An arginine on a strand of the target, a peptidase A2 domain-containing protein from the Parcubacteria group, lay among charged and hydrophobic residues at the site addressed by this nanobody. All structures and binding changes below were computed, and none was measured in the laboratory.

Target sequence: MKFQYKRLSSGIERPIIPIELLNGAERINYYALVDSGADISIFPGEIGELLGINVPSGKRDTIGGIVEGETRSFFIHPISFKVGGWRYDNVPVGFMPDLSKVGYGVLGQHGFFNFFVVKFTFSKREVELKDIGRS

Starting nanobody: QVQLVESGGGLVQAGGSLRLSCAASGFTFSDYYMWWYRQAPGKEREWVAAINPSGSRTWYADSVKGRFTISRDNAKNTVYLQMNSLKPEDTAVYYCNVEIILSPFSGRDYWGQGTQVTVSA

Co-folded model of the target and the binder:
């Protein structure tokens, strides 16, 4: 399945794709950046709230930038997601409070890249996903 | 410089109540989530309660839900934890916490020195 890069208000184009998040009977359509540099998928804590999750009760972990000691906390919960009509269940996902202003989440190594071969073709502004072993 | 100063801890009998306060300075208090954690001897620090910037939403660990109430006064730069129906297992050092956001995926954690709460049987 193929997706076009999404153009942000800044003019920057990024591999942001549509994704559906699910928890029990709750579902929400959102967007996420396909980011091989992220260890885990992370979404705004506010999205976790809409999925009926008590976000801070999850296992706390941190993600950071380049500078030592400059990290952000997130809370891990198992959810399901759908992309391109494919469903993945019991996926550990981080929820980070105060992230909703960004307008999209992040799809990382654990919980996304372990399901797909991901091909970026920047010259075409295109990202392609192939399920590795979906049954 | 970011500072968090907890107060209101002490010794109380089971079934009693305490109110903790955390005075904050050095940042725009009304822009941030505020958090309470606790740490009992020999255990890892555990989350207790959280409150959003406006105070319109609150979250609680299952172990304290219905007994503890987090609140904030943005005019006084202070977050509170009202602890009712205290149990011996609530005995811990209670910490106030804020995460200052530098960028969407970068921030810094700040912690108070903690206040001791001891609940006797």
């Amino acid at each position: 399945m193929k997706f076009q890069y999404k153009r942000l208000s800044s003019g920057i184009e990024r591999p942001i794709i549509p994704i559906e998040l699910l928890n029990g009977a709750e579902r929400i359509n959102y967007y996420a950046l396909v980011d091989s540099g992220a260890d885990i998928s992370i979404f705004p804590g506010e999205i976790g709230e809409l999925l009926g999750i008590n976000v801070p009760s999850g296992k706390r972990d941190t993600i950071g930038g380049i500078v030592e000691g400059e990290t952000r906390s997130f809370f891990i919960h198992p959810i399901s997601f759908k992309v391109g009509g494919w469903r993945y269940d019991n996926v550990p996902v981080g929820f980070m409070p105060d992230l909703s202003k960004v307008g999209y989440g992040v799809l990382g190594q654990h919980g996304f890249f372990n399901f797909f071969v991901v091909k970026f073709t920047f010259s075409k502004r295109e990202v392609e996903l192939k399920d590795i072993g979906r049954s | 410089q970011v500072q968090l100063v907890e107060s209101g801890g002490g010794l109380v009998q089971a079934g009693g109540s305490l109110r903790l306060s955390c005075a904050a300075s050095g940042f725009t208090f009304s822009d941030y989530y505020m958090w309470w954690y606790r740490q009992a001897p020999g255990k890892e620090r555990e989350w207790v309660a959280a409150i959003n910037p406006s105070g319109s939403r609150t979250w609680y660990a299952d172990s304290v839900k219905g007994r503890f109430t987090i609140s904030r006064d943005n005019a006084k730069n202070t977050v509170y934890l009202q602890m009712n129906s205290l149990k011996p297992e609530d005995t811990a050092v209670y910490y106030c916490n804020v995460e200052i956001i530098l960028s969407p995926f970068s921030g810094r954690d700040y912690w108070g020195q903690g206040t001791q709460v001891t609940v006797s049987a």

Numbering was sequential along each chain, rather than by an antibody scheme. The nanobody's CDR3 ran alongside target Glu70 to Ser73, a stretch containing that arginine, Arg72. All mutations were in the nanobody, each design being built on and compared with the parent sequence, the best up to that point.

## Design 1

p.Phe105Trp replaced a CDR3 ring that rested on target Met96, Leu99 and Val106. Computed binding went up, and the mutation was kept. Tryptophan preserved those contacts and reached target Ile42, probably because its larger ring filled this hydrophobic patch more fully.

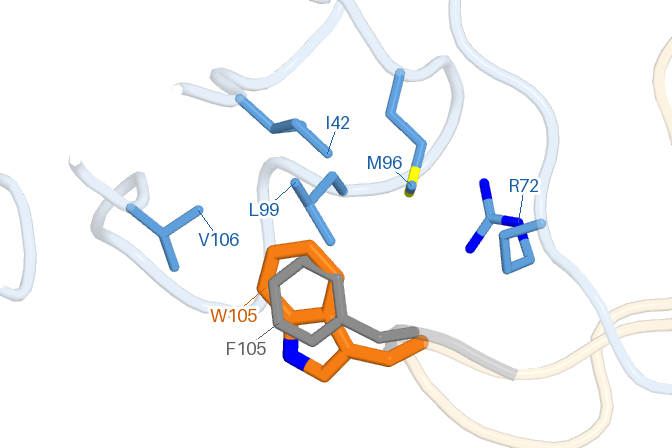
p.Phe105Trp is shown with target Ile42, Arg72, Met96, Leu99 and Val106, with the old side chain gray, the new one orange and target residues blue. The close-ups each come from a single predicted structure, whose polar contacts are dashed; the description keeps to bonds found in a majority of the models.

## Design 2

In p.Leu102Val + p.Asp109Phe, both in CDR3, the leucine had lain against target Glu70 and the aspartate had formed a salt bridge with target Arg60. Computed binding fell sharply. No reliable complex was predicted; phenylalanine could not have kept the salt bridge, but either mutation may have been responsible.

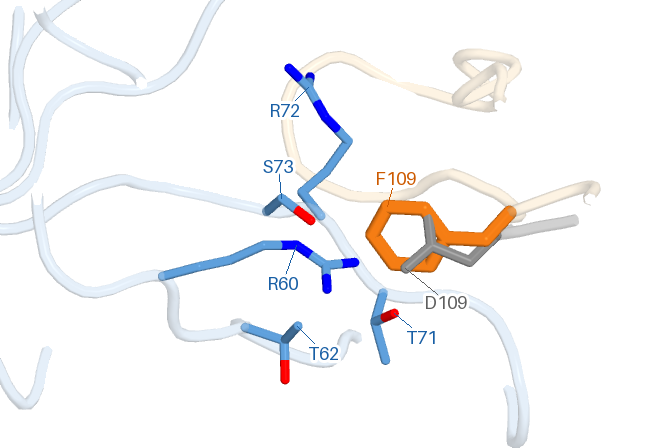
p.Asp109Phe is shown near target Arg60, Thr71 and Arg72.

## Design 3

p.Leu102Val + p.Trp105Met altered the residues touching target Glu70 and the hydrophobic patch, respectively. A large drop in computed binding followed, with the nanobody's placement left uncertain. Flexible methionine may have filled the patch poorly, although the valine, shared with design 2, was also suspect.

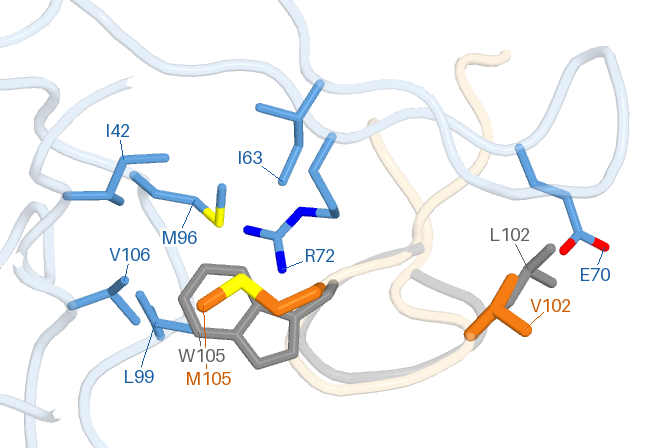
p.Leu102Val + p.Trp105Met is shown with target Ile42, Glu70, Met96, Leu99 and Val106.

## Design 4

p.Tyr32Asn + p.Arg57Lys changed a CDR1 residue with no persistent target contact and a CDR2 residue salt-bridged to Glu49, on a target helix. Computed binding rose, and both mutations entered the parent sequence. Lys57 retained the bridge and Asn32 made no lasting contact, so the contacts did not explain the gain.

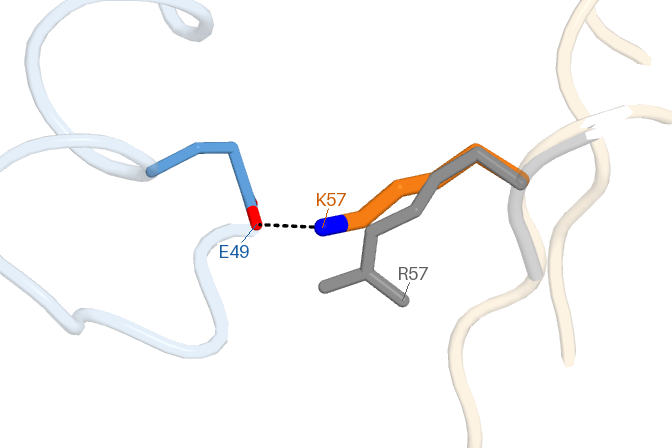
p.Arg57Lys is shown beside target Glu49.

## Design 5

p.Trp35Leu + p.Arg108Thr removed a CDR1 ring lying on target Pro56, Phe75 and Pro97, and a CDR3 salt bridge to target Glu70. Computed binding went down. Leu35 lost steady contact and Thr108 only grazed target Gly69 to Thr71. Both side chains were probably too short, and new contacts elsewhere, including hydrogen bonds from nanobody Tyr37 and Asn97 to target Arg60, apparently did not compensate.

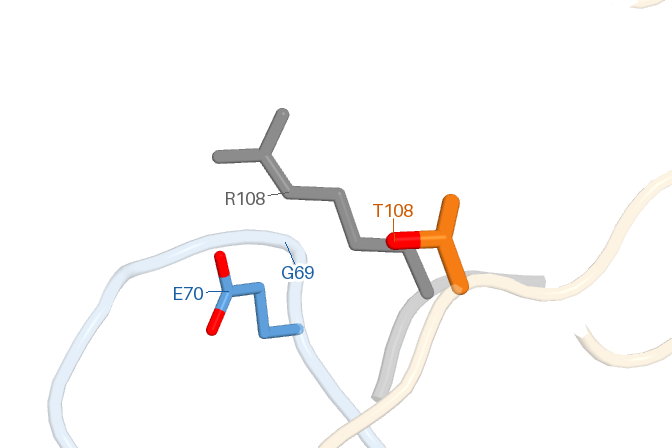
p.Arg108Thr is shown near target Gly69 and Glu70.

## Design 6

p.Trp105Gln put an amide in place of the ring on target Ile42, Met96, Leu99 and Val106. Computed binding dropped steeply. Gln105 left the patch and merely brushed target Ile63 to Gly65 and Glu70 to Arg72, while nanobody Pro104 lost contact with target Val102. A polar group was presumably ill suited to the patch, and a new salt bridge from nanobody Glu99 to target Arg60 did not offset this.

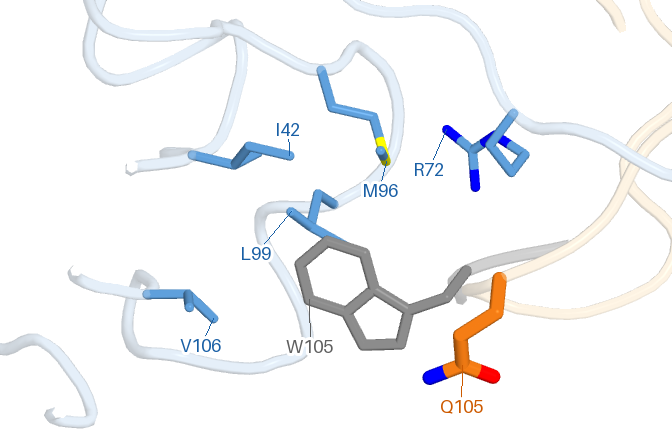
p.Trp105Gln is shown with target Ile42, Met96, Leu99 and Val106.

## Design 7

p.Pro104Gly + p.Ser106Glu modified CDR3, where the proline touched target Val102 and hydrogen-bonded through its backbone to target Arg72, and the serine hydrogen-bonded to target Glu70. The result was lower computed binding. Gly104 kept only the backbone bond, and Glu106 met target Gly65 but sat close to the like-charged Glu70. Repulsion, lost packing or a looser loop could each have contributed.

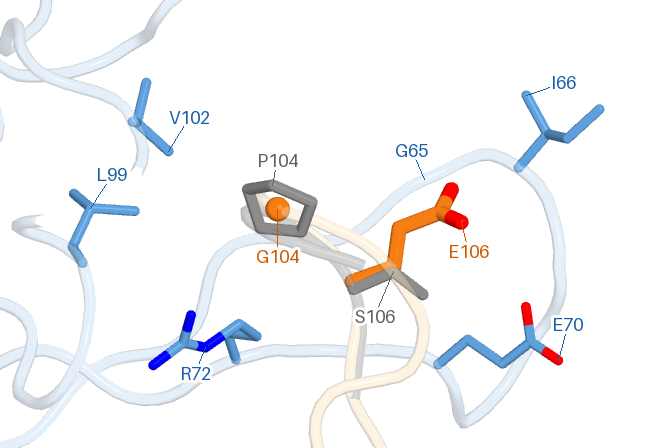
p.Pro104Gly + p.Ser106Glu is shown with target Gly65, Glu70, Arg72 and Val102.

## Design 8

p.Arg108Lys exchanged the arginine that leaned on and salt-bridged target Glu70. Computed binding was essentially unchanged, and the parent sequence stood. Lys108 only skimmed target Gly69 and Thr71, suggesting that the bridge was dispensable and that Trp35 may have mattered more in design 5.

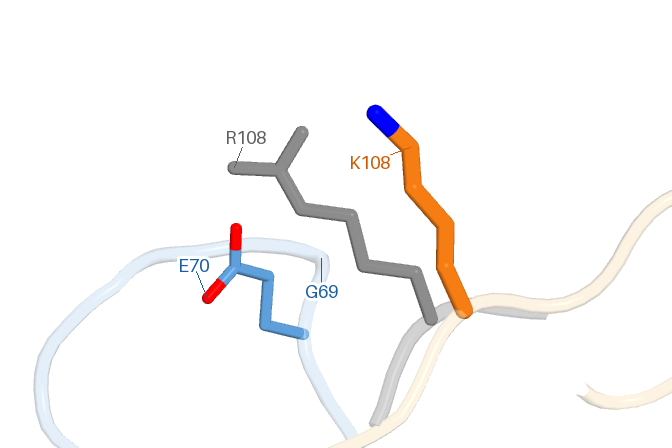
p.Arg108Lys is shown near target Gly69 and Glu70.

## Design 9

In p.Tyr33Arg + p.Gly107Pro, the CDR1 tyrosine had rested on target Pro97 and Asp98, and the CDR3 glycine had shared a backbone hydrogen bond with target Thr71. Computed binding went down markedly. No dependable pose emerged. Proline restricts the backbone and lacks an amide hydrogen, so it may have disrupted that pairing, though its effect was not isolated.

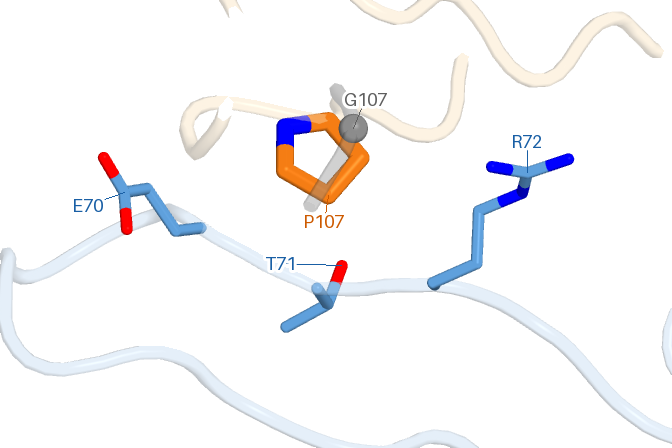
p.Gly107Pro is shown with target Glu70, Thr71 and Arg72.

## Design 10

p.Pro53Ser + p.Ser103Asp involved a CDR2 residue without stable target contact and a CDR3 residue in slight contact with target Arg72. Computed binding increased, and both were carried forward. Neither position gained contacts, and nanobody Ser106 lost its hydrogen bond to target Glu70. Distant attraction between Asp103 and target Arg72 was conceivable, but the contacts offered no explanation.

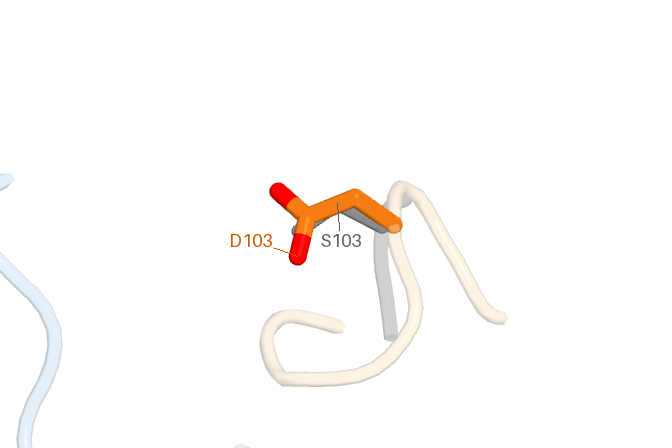
p.Ser103Asp is shown with no target residue close enough to be drawn.

## Design 11

p.Trp105Ile placed a branched aliphatic residue where the ring had covered the hydrophobic patch. Computed binding declined. Ile105 made only glancing contacts with target Ile63 to Gly65, Thr71 and Arg72, although the bond from nanobody Ser106 to target Glu70 returned. Hydrophobicity thus seemed insufficient without the reach and flat surface of a ring.

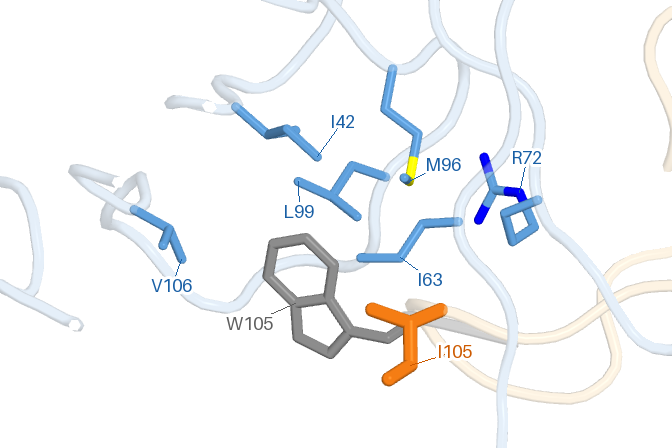
p.Trp105Ile is shown with target Ile42, Ile63, Met96, Leu99 and Val106.

## Design 12

p.Gly107His added a side chain at the residue whose backbone paired with target Thr71. This sent computed binding far down. The complex could not be modelled with confidence. Together with design 9, this suggested that the position needed glycine's small size or backbone freedom.

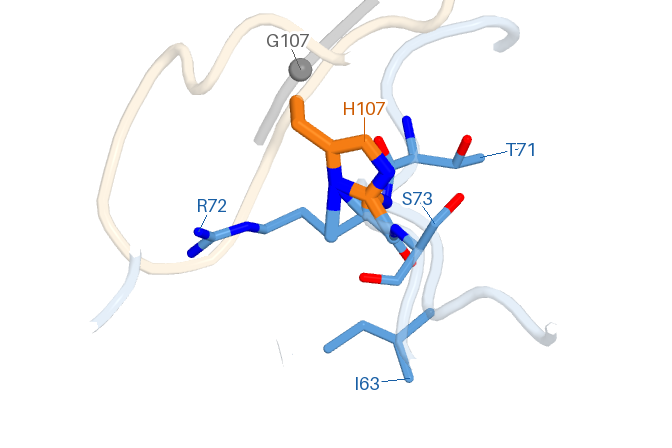
p.Gly107His is shown with target Ile63, Thr71, Arg72 and Ser73.

## Design 13

p.Glu99Gln + p.Arg108Leu neutralized the CDR3 residues salt-bridged to target Arg72 and Glu70, respectively; Glu99 also hydrogen-bonded to the backbone and side chain of target Ser73. The fall in computed binding was large. Both bridges vanished, although Gln99 kept the Ser73 bonds and added one to the target Thr71 backbone, and Leu108 still touched Glu70. Given design 8, the Arg72 bridge was the likelier cause.

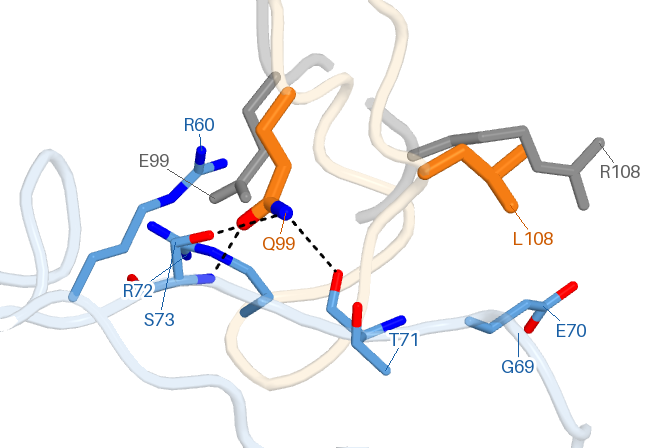
p.Glu99Gln + p.Arg108Leu is shown with target Glu70, Thr71, Arg72 and Ser73.

## Design 14

p.Glu99Asp shortened the acid that engaged target Arg72 and Ser73. Computed binding went down substantially. Asp99 still hydrogen-bonded to Ser73, and nanobody Ser106 regained its bond to target Glu70, but the Arg72 bridge and the packing on Arg72 and Ser73 were lost. The charge apparently needed glutamate's length to reach its partner.

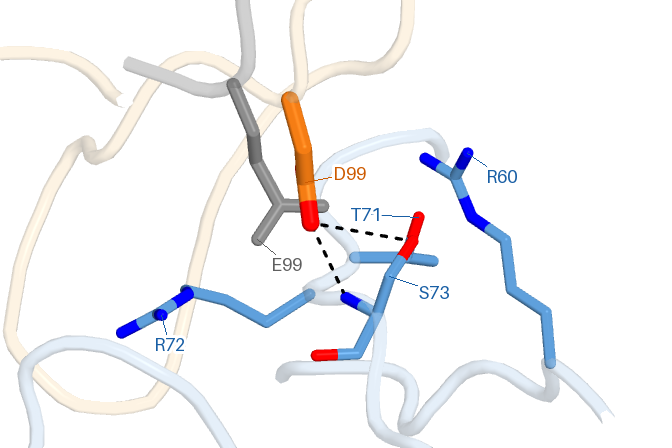
p.Glu99Asp is shown with target Arg60, Arg72 and Ser73.

## Design 15

p.Glu99Leu + p.Leu102Phe replaced that same acid and the leucine against target Glu70. Computed binding was much reduced. No credible binding arrangement was found. Leucine could supply neither the salt bridge nor side-chain hydrogen bonds, a plausible cause, though the bulkier Phe102 may have contributed.

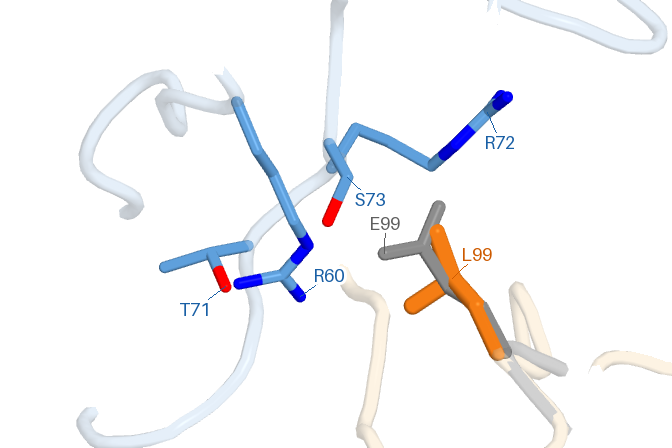
p.Glu99Leu is shown laid onto the earlier design's pose, near target Arg60, Arg72 and Ser73.

## Design 16

p.Tyr33Lys substituted the CDR1 ring on target Pro97 and Asp98. Computed binding held roughly level, and the mutation was not adopted. Lys33 formed a salt bridge with Asp98, while nanobody Trp47 touched target Asn54 and nanobody Ser106 bonded to target Glu70. These gains may have balanced the lost ring packing, and the tolerance of a positive charge here pointed toward Pro107 as the problem in design 9.

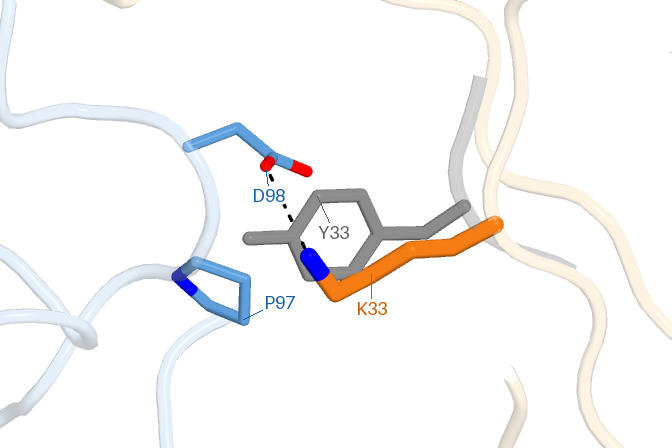
p.Tyr33Lys is shown with target Pro97 and Asp98.

## Final sequence and target preferences

Design 10 was the best overall, carrying p.Tyr32Asn + p.Pro53Ser + p.Arg57Lys + p.Ser103Asp + p.Phe105Trp. Its computed binding was far above that of the starting nanobody, and its interface was predicted with confidence.

Final nanobody: QVQLVESGGGLVQAGGSLRLSCAASGFTFSDNYMWWYRQAPGKEREWVAAINSSGSKTWYADSVKGRFTISRDNAKNTVYLQMNSLKPEDTAVYYCNVEIILDPWSGRDYWGQGTQVTVSA

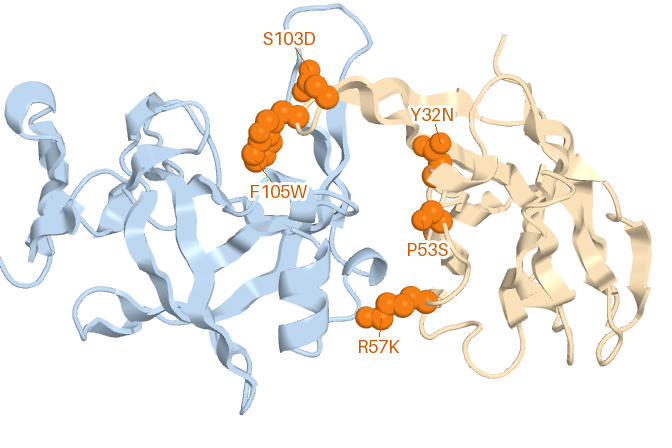
The final complex is shown with the target pale blue, the nanobody pale orange and side chains differing from the start as orange spheres.

The predictions favored an interface carried largely by CDR3: a large aromatic residue at 105, best tryptophan, for target Ile42, Met96, Leu99 and Val106; glutamate at 99 for target Arg72 and Ser73; and glycine at 107 against the target Thr71 backbone. Paired mutations gave weaker support for keeping nanobody Trp35 on target Pro56, Phe75 and Pro97, Leu102 on target Glu70, Pro104 on target Val102, and Asp109 opposite target Arg60. Nanobody positions 33 and 108 each tolerated lysine.

The predictions argued against nonaromatic residues at nanobody position 105, shorter or uncharged residues at 99, added bulk at 107 and, less certainly, an acid at 106 beside target Glu70.